The binder covered a stretch of β-strands on an iron transporter from Gammaproteobacteria, along with the loops and short helical turn that border them. This surface mixed exposed hydrophobic side chains with polar and charged ones. The structures and outcomes described here all came from computation, and no binding was ever measured.

The target sequence, which may be one domain of the transporter, was: MKYLKLGLLSAFSSLLPTMVSAADVEIGTVEQAGMEIVAVYIQPVTMAPMLPGGSNEADIHLEADIHALKDNQHGFSEGDWVPYLGIAYTINKVGSDWSTTGSFMPMVASDGPHYARNIKLDGAGKYTLRYNISPPPFNGLYRHTDKETGVVDWWQPFDLEWNFTYVGIGKKGGY

The starting design, a 71-residue minibinder, was: RELSDEEYDELLEAYLAYFRSQEAFFREYQRLYKTGSLKEDGEGQRNLRRLYNQYQKDMAEYFRLYEEYKR

Predicted structure:
């Protein structure tokens, strides 16, 4: 790379592509209710329409990546994204009274649809994460009930809970 | 434990209330963002604060019912 070999840190030297990878930080995975449910975060992203907690104000982009299991009984095929879910999160910082609660919104990225929200945390530390997951009828999904084409009734809302450690950004461009 | 039919319906109603108040808050946020008014003191910020408070109140009621009924 010609620009790096000249040893300059000018704006032009920053034109060399460097592999800046953002690695997913998986918090946990659960199989429940015919779904694989993954809690994971990356760096904050921008989105449209704009939501509170845009990338400038957030520390993480928290995701619930939810896809149907092989044995799903609600008409989804293995690996299908499960739409119409209601997902509320609660995050508490261990050893503190700090807490935040909100809802994920469905959104789409280049790798497909997911549920997510940009979140502002309270610095580095240990946190608990709770997802409260509500079934698709809460958001208006209908199901067939006849013998030939019907699916089983929906599950009721449930919680999932994990712990995670957020190490902080440390400096710009890091997790 | 499973919710009774009555508990399920009440929880669903609480969910819909907080969903609607969340939508109202997000729509006002997006309106102010689009017009460049998000950080301006005035009626927009007062309205945004009122909508945020309602959304937080409705979400808290949903969780209160969920916690009460799951036990």
């Amino acid at each position: 790379m010609k620009y790096l070999k000249l040893g300059l840190l000018s704006a032009f030297s920053s034109l060399l592509p460097t592999m800046v990878s953002a690695a997913d930080v998986e918090i946990g995975t659960v199989e429940q209710a015919g779904m694989e449910i993954v809690a994971v975060y990356i760096q904050p992203v921008t989105m449209a329409p704009m939501l509170p907690g845009g990338s400038n104000e957030a520390d993480i982009h928290l995701e619930a990546d939810i896809h149907a299991l092989k044995d799903n009984q609600h008409g989804f095929s293995e690996g299908d994204w499960v739409p119409y879910l209601g997902i509320a999160y609660t995050i508490n910082k261990v050893g503190s009274d700090w807490s935040t609660t909100g809802s994920f919104m469905p959104m789409v990225a280049s790798d497909g649809p997911h549920y997510a929200r940009n979140i502002k945390l309270d610095g580095a530390g240990k946190y608990t994460l709770r997802y409260n997951i509500s079934p698709p009828p809460f958001n208006g999904l209908y199901r067939h009930t006849d013998k030939e084409t019907g699916v089983v009734d929906w599950w009721q809302p449930f919680d999932l809970e994990w712990n995670f450690t957020y190490v902080g950004i440390g400096k710009k461009g890091g997790y | 434990r499973e919710l009774s039919d009555e508990e399920y319906d009440e929880l669903l109603e609480a969910y819909l209330a907080y969903f609607r108040s969340q939508e109202a808050f997000f729509r006002e946020y997006q309106r102010l963002y689009k017009t460049g008014s998000l950080k301006e003191d005035g009626e927009g910020q007062r309205n945004l604060r009122r909508l945020y408070n309602q959304y937080q109140k409705d979400m808290a009621e949903y969780f209160r019912l969920y916690e009460e009924y799951k036990r």

The binder's first helix ran from the target's F138 and N139, past S103, to a loop spanning P49 to P52. Its second helix lay over strands bearing the target's A88, T101, R130, N132 and D159. Every substitution below was made in the binder, and each variant was built on the best design so far and compared with it.

The first variant, Y55->L/E67->Q, was predicted to bind far worse than the start. On the second helix, Y55 had only grazed the target's G102 and S103, while E67 had formed a salt bridge with the target's R130, close to the like-charged D159. Glutamine has roughly the shape of glutamate but lacks the charge needed for that bridge. The model could not place this variant reliably, so there were no new contacts to inspect, and the loss could not be divided between the substitutions.

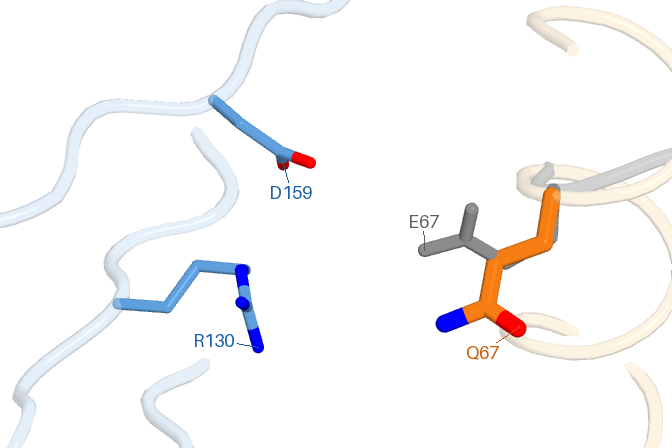
The binder's E67->Q is shown beside R130 and D159, with the old side chain in gray, the new one in orange and the target's residues in blue. These views use one predicted model apiece and draw its polar contacts as dashes; some don't hold up in repeat predictions, and the text doesn't count them.

With Y8->H, the modelled interface deteriorated sharply. Y8, early in the first helix, had rested against the target's F138 and Q156, and the smaller, more polar histidine scarcely reached either. The binder's L3 also lost its backbone hydrogen bond to Q156, and its distant F26 lost contact with the target's R117. The larger tyrosine ring probably helped to seat this end of the binder.

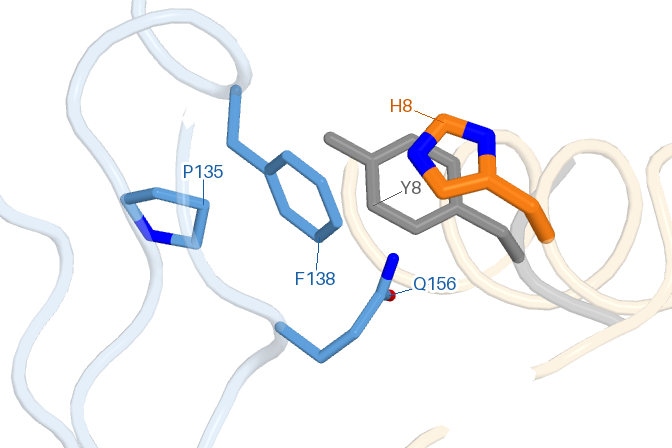
Y8->H is shown with the target's P135, F138 and Q156.

Y55->A/Y62->V came out far behind in the prediction. Y55 had little contact to lose, but Y62 had lain against the target's N132 and hydrogen-bonded to both N132 and S134. Valine has neither the reach nor the hydroxyl for that role, and it favors a helix less. This made position 62 a plausible culprit, although no dependable complex emerged and neither substitution was tested alone.

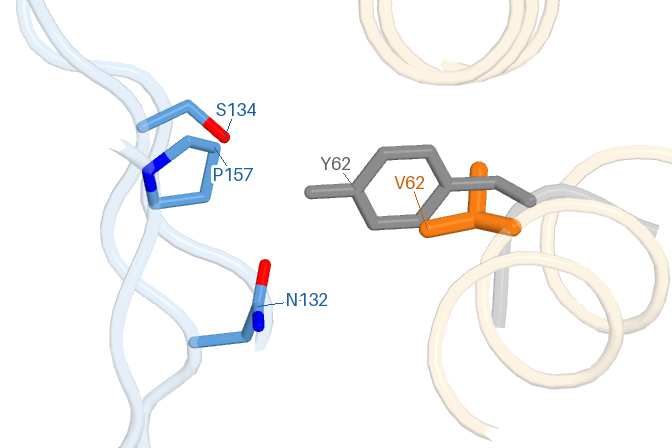
Y62->V is shown near the target's N132, S134 and P157, with the variant laid onto the earlier design's pose.

Y8->D/Y29->L was far inferior by the score. It removed aromatic rings from opposite ends of the first helix, where Y8 had met the target's F138 and Q156, and Y29 had lain across the target's M50, L51 and P52. Aspartate is a poor partner for a phenylalanine, and leucine, though hydrophobic, lacks a broad flat face. The binder's position became uncertain in the model, and either change could have been responsible.

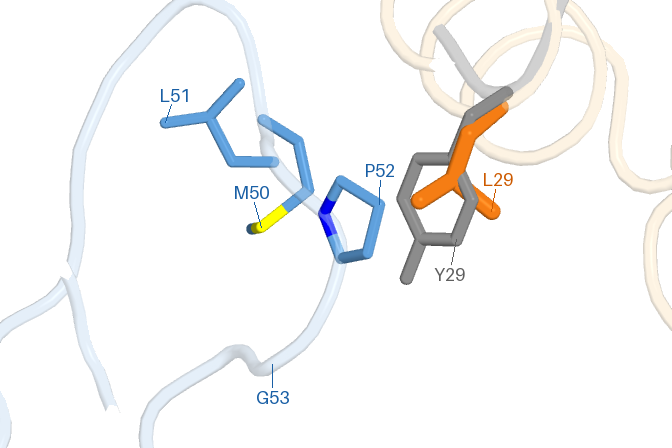
Y29->L is shown beside the target's M50, L51, P52 and G53, with the variant superimposed on the earlier design's pose.

L12->K was predicted to bind better, and it became the best design so far. Leucine at this first-helix position had leaned on the target's F138, and lysine did the same, so the contacts did not explain the gain. One possibility is that the site was partly exposed, suiting a side chain that could lay its carbon stem on the ring while keeping a polar tip in water.

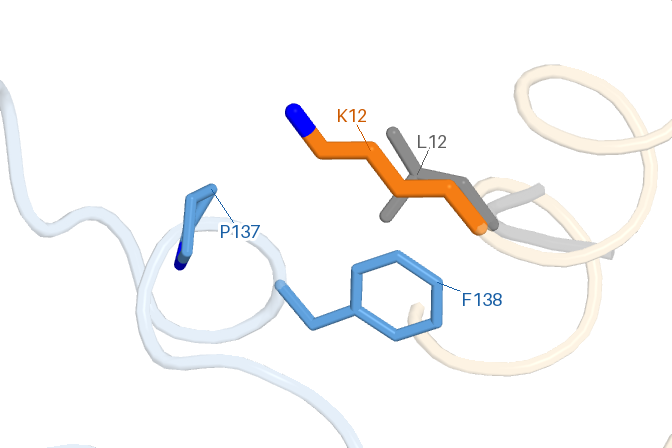
L12->K is shown next to the target's P137 and F138.

Built on the K12 design, L3->Y/E67->Q fell far behind in the prediction. In the binder's opening loop, tyrosine kept the backbone hydrogen bond and side-chain contact that L3 had made with the target's Q156, and it also reached P157. The binder's L11 newly met the target's F138. However, Q67 gave up the salt bridge to R130 and merely brushed D159, while the binder's F63 left R130 and its Y15 lost both its hydrogen bond and its packing with the target's N139. The added hydrophobic contacts evidently did not make up for these losses.

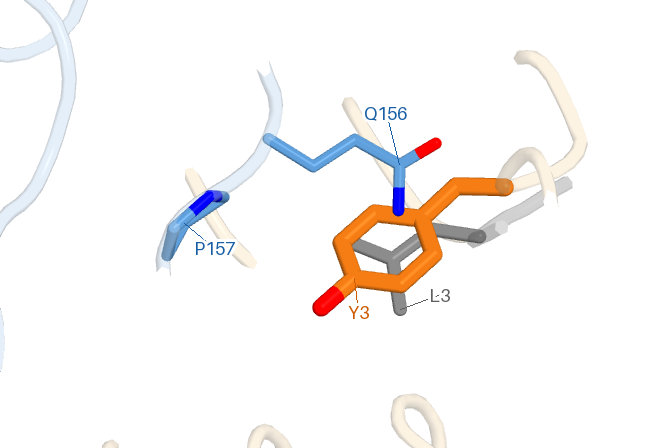
L3->Y is shown with the target's Q156 and P157.

The model judged Y18->F/F63->Y harmful. On the first helix, removing the hydroxyl of Y18 traded a hydrogen bond to the target's S103 for packing against A88 and S103. On the second, Y63 kept the contacts of F63 with the target's A88, R130 and N132 and added T101. The binder's F19 also gained contact with the target's M105, and its Y66 gained a hydrogen bond to D159, but Y15 again parted from N139. The kind of contact may have mattered more than the amount, though neither substitution could be blamed individually.

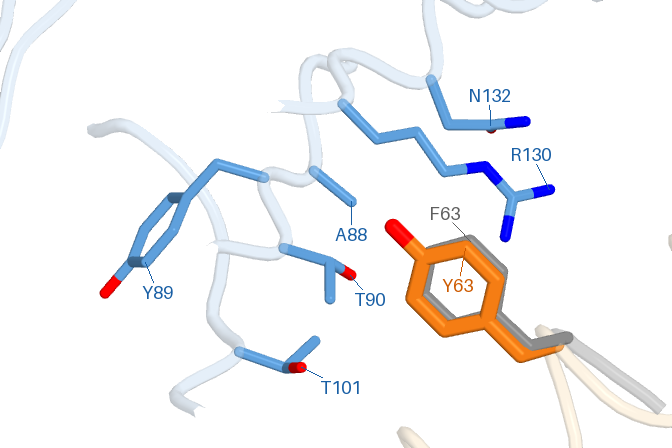
F63->Y is shown among the target's A88, T90, T101, R130 and N132.

E67->P was predicted to bind much worse. Proline made no lasting contact with the target, so the salt bridge to R130 disappeared. It also lacks the backbone NH that a helix needs, and may have distorted the end of the second helix. The neighboring Y66 gained contacts with the target's N132 and D159, but the binder's M59 slipped off G102 and its Y15 off N139.

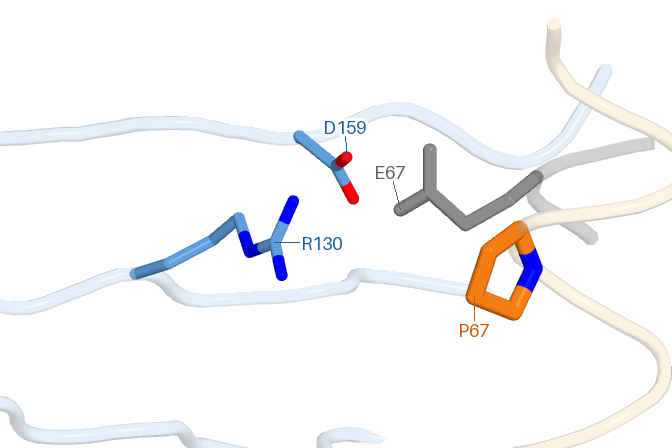
E67->P is shown facing the target's R130 and D159.

E67->Q on its own was inferior by the score. Glutamine only skimmed the target's D159, the bridge to R130 was gone, and the binder's F63 and Y15 lost their contacts with R130 and N139, respectively. Since glutamine suits a helix well, this result pointed to the negative charge itself, whose attraction to R130 seemed to outweigh any repulsion from D159. The drop was smaller than with L3->Y/E67->Q, suggesting that the tyrosine had carried a cost of its own.

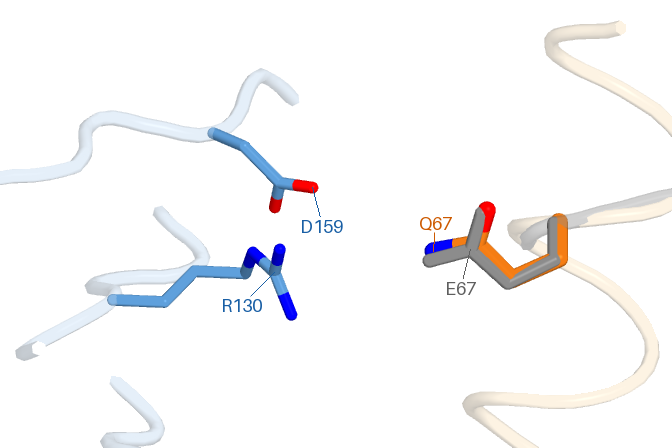
The single substitution E67->Q is shown with the target's R130 and D159.

The modelled interface also deteriorated with K70->R. Near the end of the second helix, lysine had made no persistent contact with the target, and arginine just touched the target's D159. Despite their opposite charges, the two formed no salt bridge. The contacts offered no clear reason for the decline.

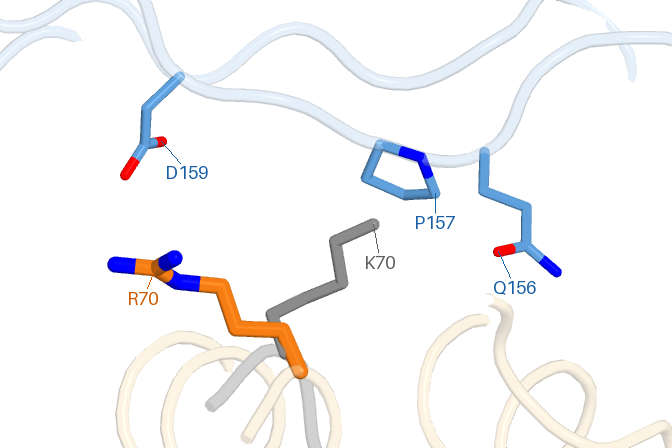
K70->R is shown near the target's Q156, P157 and D159.

Q22->E came out ahead in the prediction and joined K12 in the best design so far. Midway along the first helix, glutamine had hydrogen-bonded to the target's S103. Glutamate bonded to both the side chain and the backbone of S103, and it formed a salt bridge with the target's R117. The binder's Y15 gained contact with S134 and its M59 with S103, while its Y18 lost the hydrogen bond to S103. A carboxylate probably suited this spot because it could accept hydrogen bonds while pairing with a nearby positive charge.

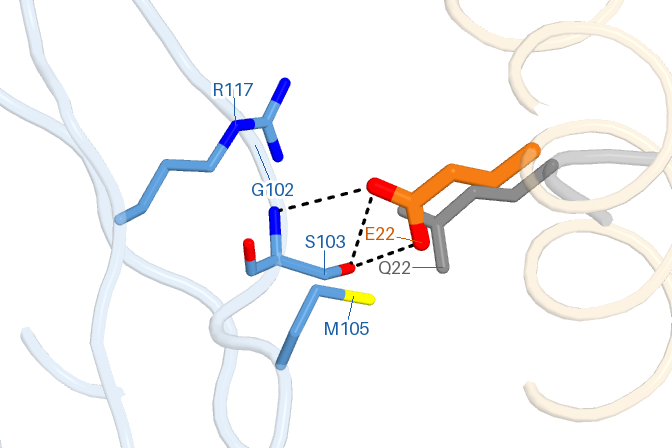
Q22->E is shown with the target's G102, S103, M105 and R117.

Y29->R was predicted to be very harmful. Tyrosine had covered the target's M50, L51 and P52, whereas arginine left all three and only grazed G53. The binder's Y18 and E22 gained contacts around the target's S103, but farther along the helix its Y8, L11 and Y15 lost contact with Q156, P157 and S134, respectively. A flexible, charged side chain seemed a poor cover for this hydrophobic loop, and the effect appeared to spread along the helix.

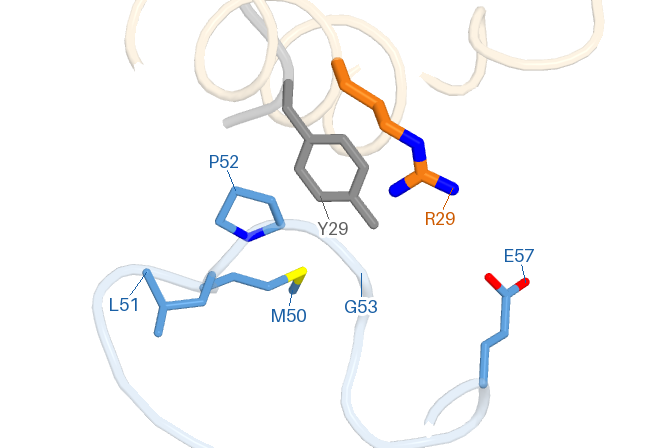
Y29->R is shown beside the target's M50, L51, P52 and G53.

Y8->D/Y33->F was predicted to bind far worse. Y33, late in the first helix, had rested on the target's M50, a contact that phenylalanine could in principle preserve. Aspartate in place of Y8 was the more drastic change, putting a short, charged group where a ring had met the target's F138 and Q156. The earlier histidine result cast suspicion on position 8, but the model found no trustworthy arrangement here, and the effect of Y33->F remained unknown.

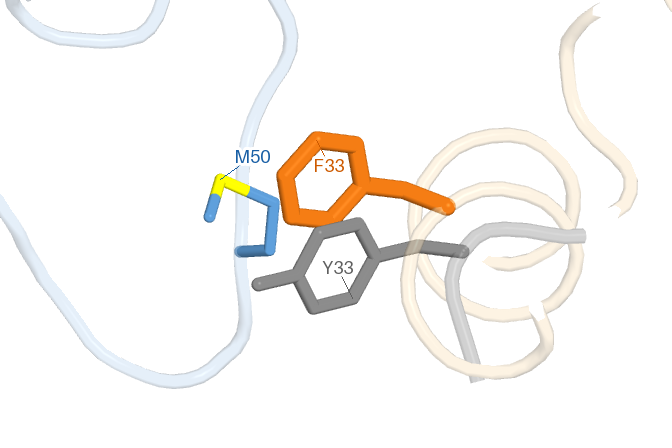
Y33->F is shown with the target's M50, the variant having been laid onto the earlier design's pose.

By the score, E22->K/M59->R was greatly inferior. E22 had bonded to the target's S103 and R117, and lysine reversed its charge beside that arginine. On the second helix, M59 had fitted against the target's T101, G102 and S103, a snug site where a bulky charged group could be hard to accommodate. Both were reasonable explanations, but the variant could not be docked with confidence and neither was tested separately.

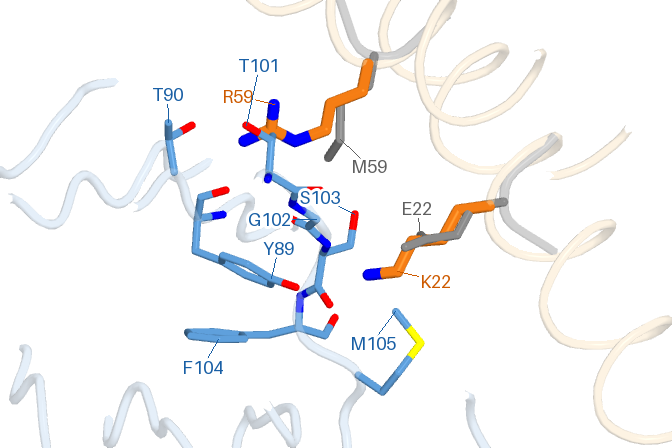
M59->R and E22->K are shown near the target's T101, G102, S103 and M105, with the variant superimposed on the earlier design's pose.

L3->K came out behind in the prediction. Leucine had nestled against the target's Q156 while hydrogen-bonding to it through the backbone, and lysine kept only a glancing contact. The binder's Y8 also lost Q156, although its Y69 began to pack against that residue and hydrogen-bond to it. A compact hydrophobic side chain may have held the opening loop in place better than a long, charged one.

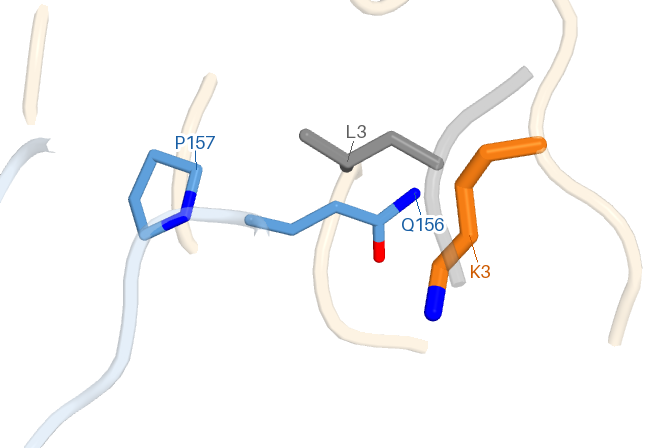
L3->K is shown with the target's Q156 and P157.

K12->Q left predicted binding about the same, so lysine was retained. Glutamine lay against the target's F138 as lysine had, and it added a hydrogen bond to the backbone of P137 without any clear benefit. This suggested that the earlier gain at position 12 had not required a positive charge, since both residues offer a carbon stem with a polar tip.

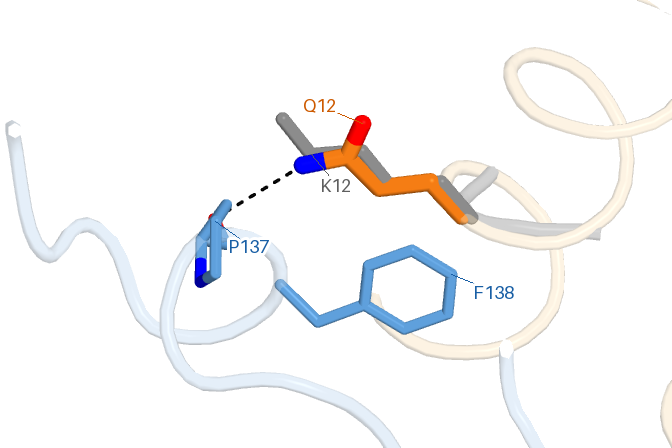
K12->Q is shown next to the target's P137 and F138.

With L3->F/Y18->F, the modelled interface deteriorated. F3 kept the contacts of leucine with the target's Q156 and added P157, while F18 pressed on S103, which Y18 had by then only brushed. The binder's Y15 gained a hydrogen bond to the backbone of the target's I87, but lost the one to N139 and its contact with S134. The binder's L11 lost P157, perhaps displaced by the new ring at position 3, though the substitutions were not separated.

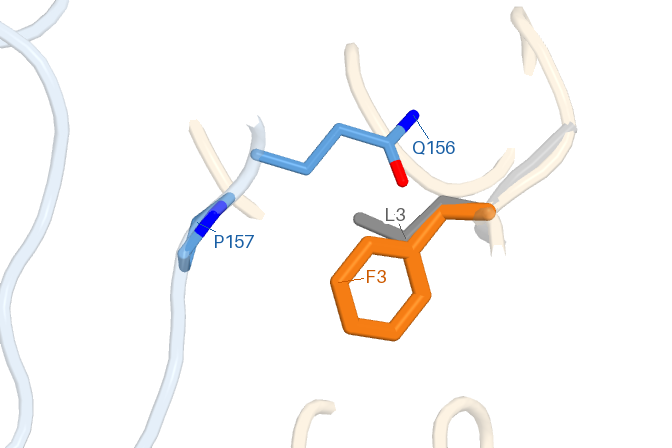
L3->F is shown beside the target's Q156 and P157.

F19->K/E67->D was superior by the score and became the best design so far. On the first helix, F19 had hardly touched the target's N139, whereas lysine formed a hydrogen bond with S103. D67 kept the salt bridge to R130 and stayed near D159, in keeping with a preference for an acid there. The binder's Y66 gained contact with the target's N132, and its M59 lost S103. Putting an underused hydrophobic position to polar work may have helped, but so may the shorter acid, and the credit belonged to the pair.

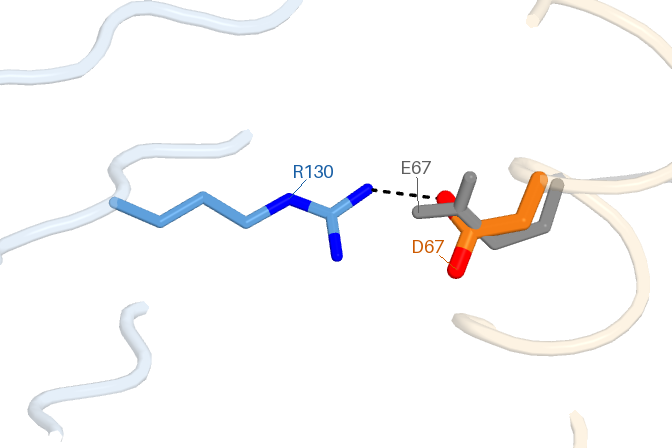
E67->D is shown facing the target's R130.

This design was the best overall, and it was predicted to bind far better than the start. It carried L12->K/F19->K/Q22->E/E67->D, and its sequence was: RELSDEEYDELKEAYLAYKRSEEAFFREYQRLYKTGSLKEDGEGQRNLRRLYNQYQKDMAEYFRLYDEYKR

Its interface was modelled with confidence. The binder's E22 still hydrogen-bonded to the target's S103, although the salt bridge to R117 no longer appeared. The binder's Q56 bonded to the backbone of the target's T101, and its R71 formed salt bridges with D159 and E161 while lying near the like-charged R130.

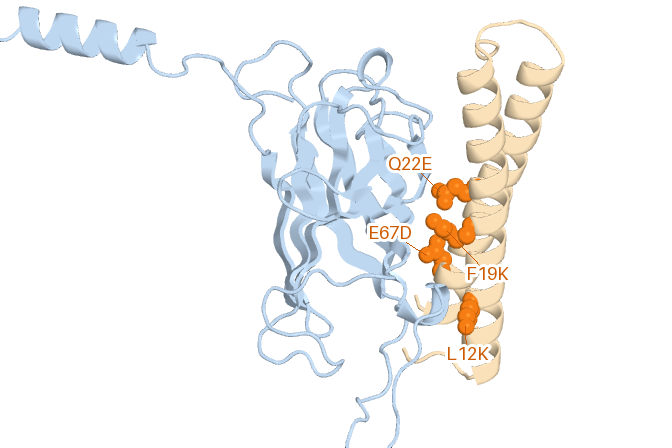
The whole final complex is shown with the target in pale blue, the binder in pale orange and the side chains that differ from the start as orange spheres.

Taken together, the predictions favored a binder with large aromatic side chains at both ends of the first helix: Y8 against the target's F138 and Q156, and Y29 across its M50, L51 and P52. Between them, the binder's Y15 was never substituted, but its hydrogen bond to the target's N139 vanished in several variants that fell behind. The binder's F26, M59, Y62, F63 and Y66 supplied much of the remaining packing, although none was tested alone.

Around those residues, the predictions favored leucine at binder position 3, a long side chain with a polar tip at 12, glutamate at 22 near the target's S103 and R117, and an acid at 67 facing R130. Lysine at 19 was favored in combination with aspartate at 67. The changes to avoid, according to the model, were a smaller polar residue at 8, arginine at 29 or 70, lysine and probably aromatic rings at 3, and any loss of the negative charge at 67, especially to proline.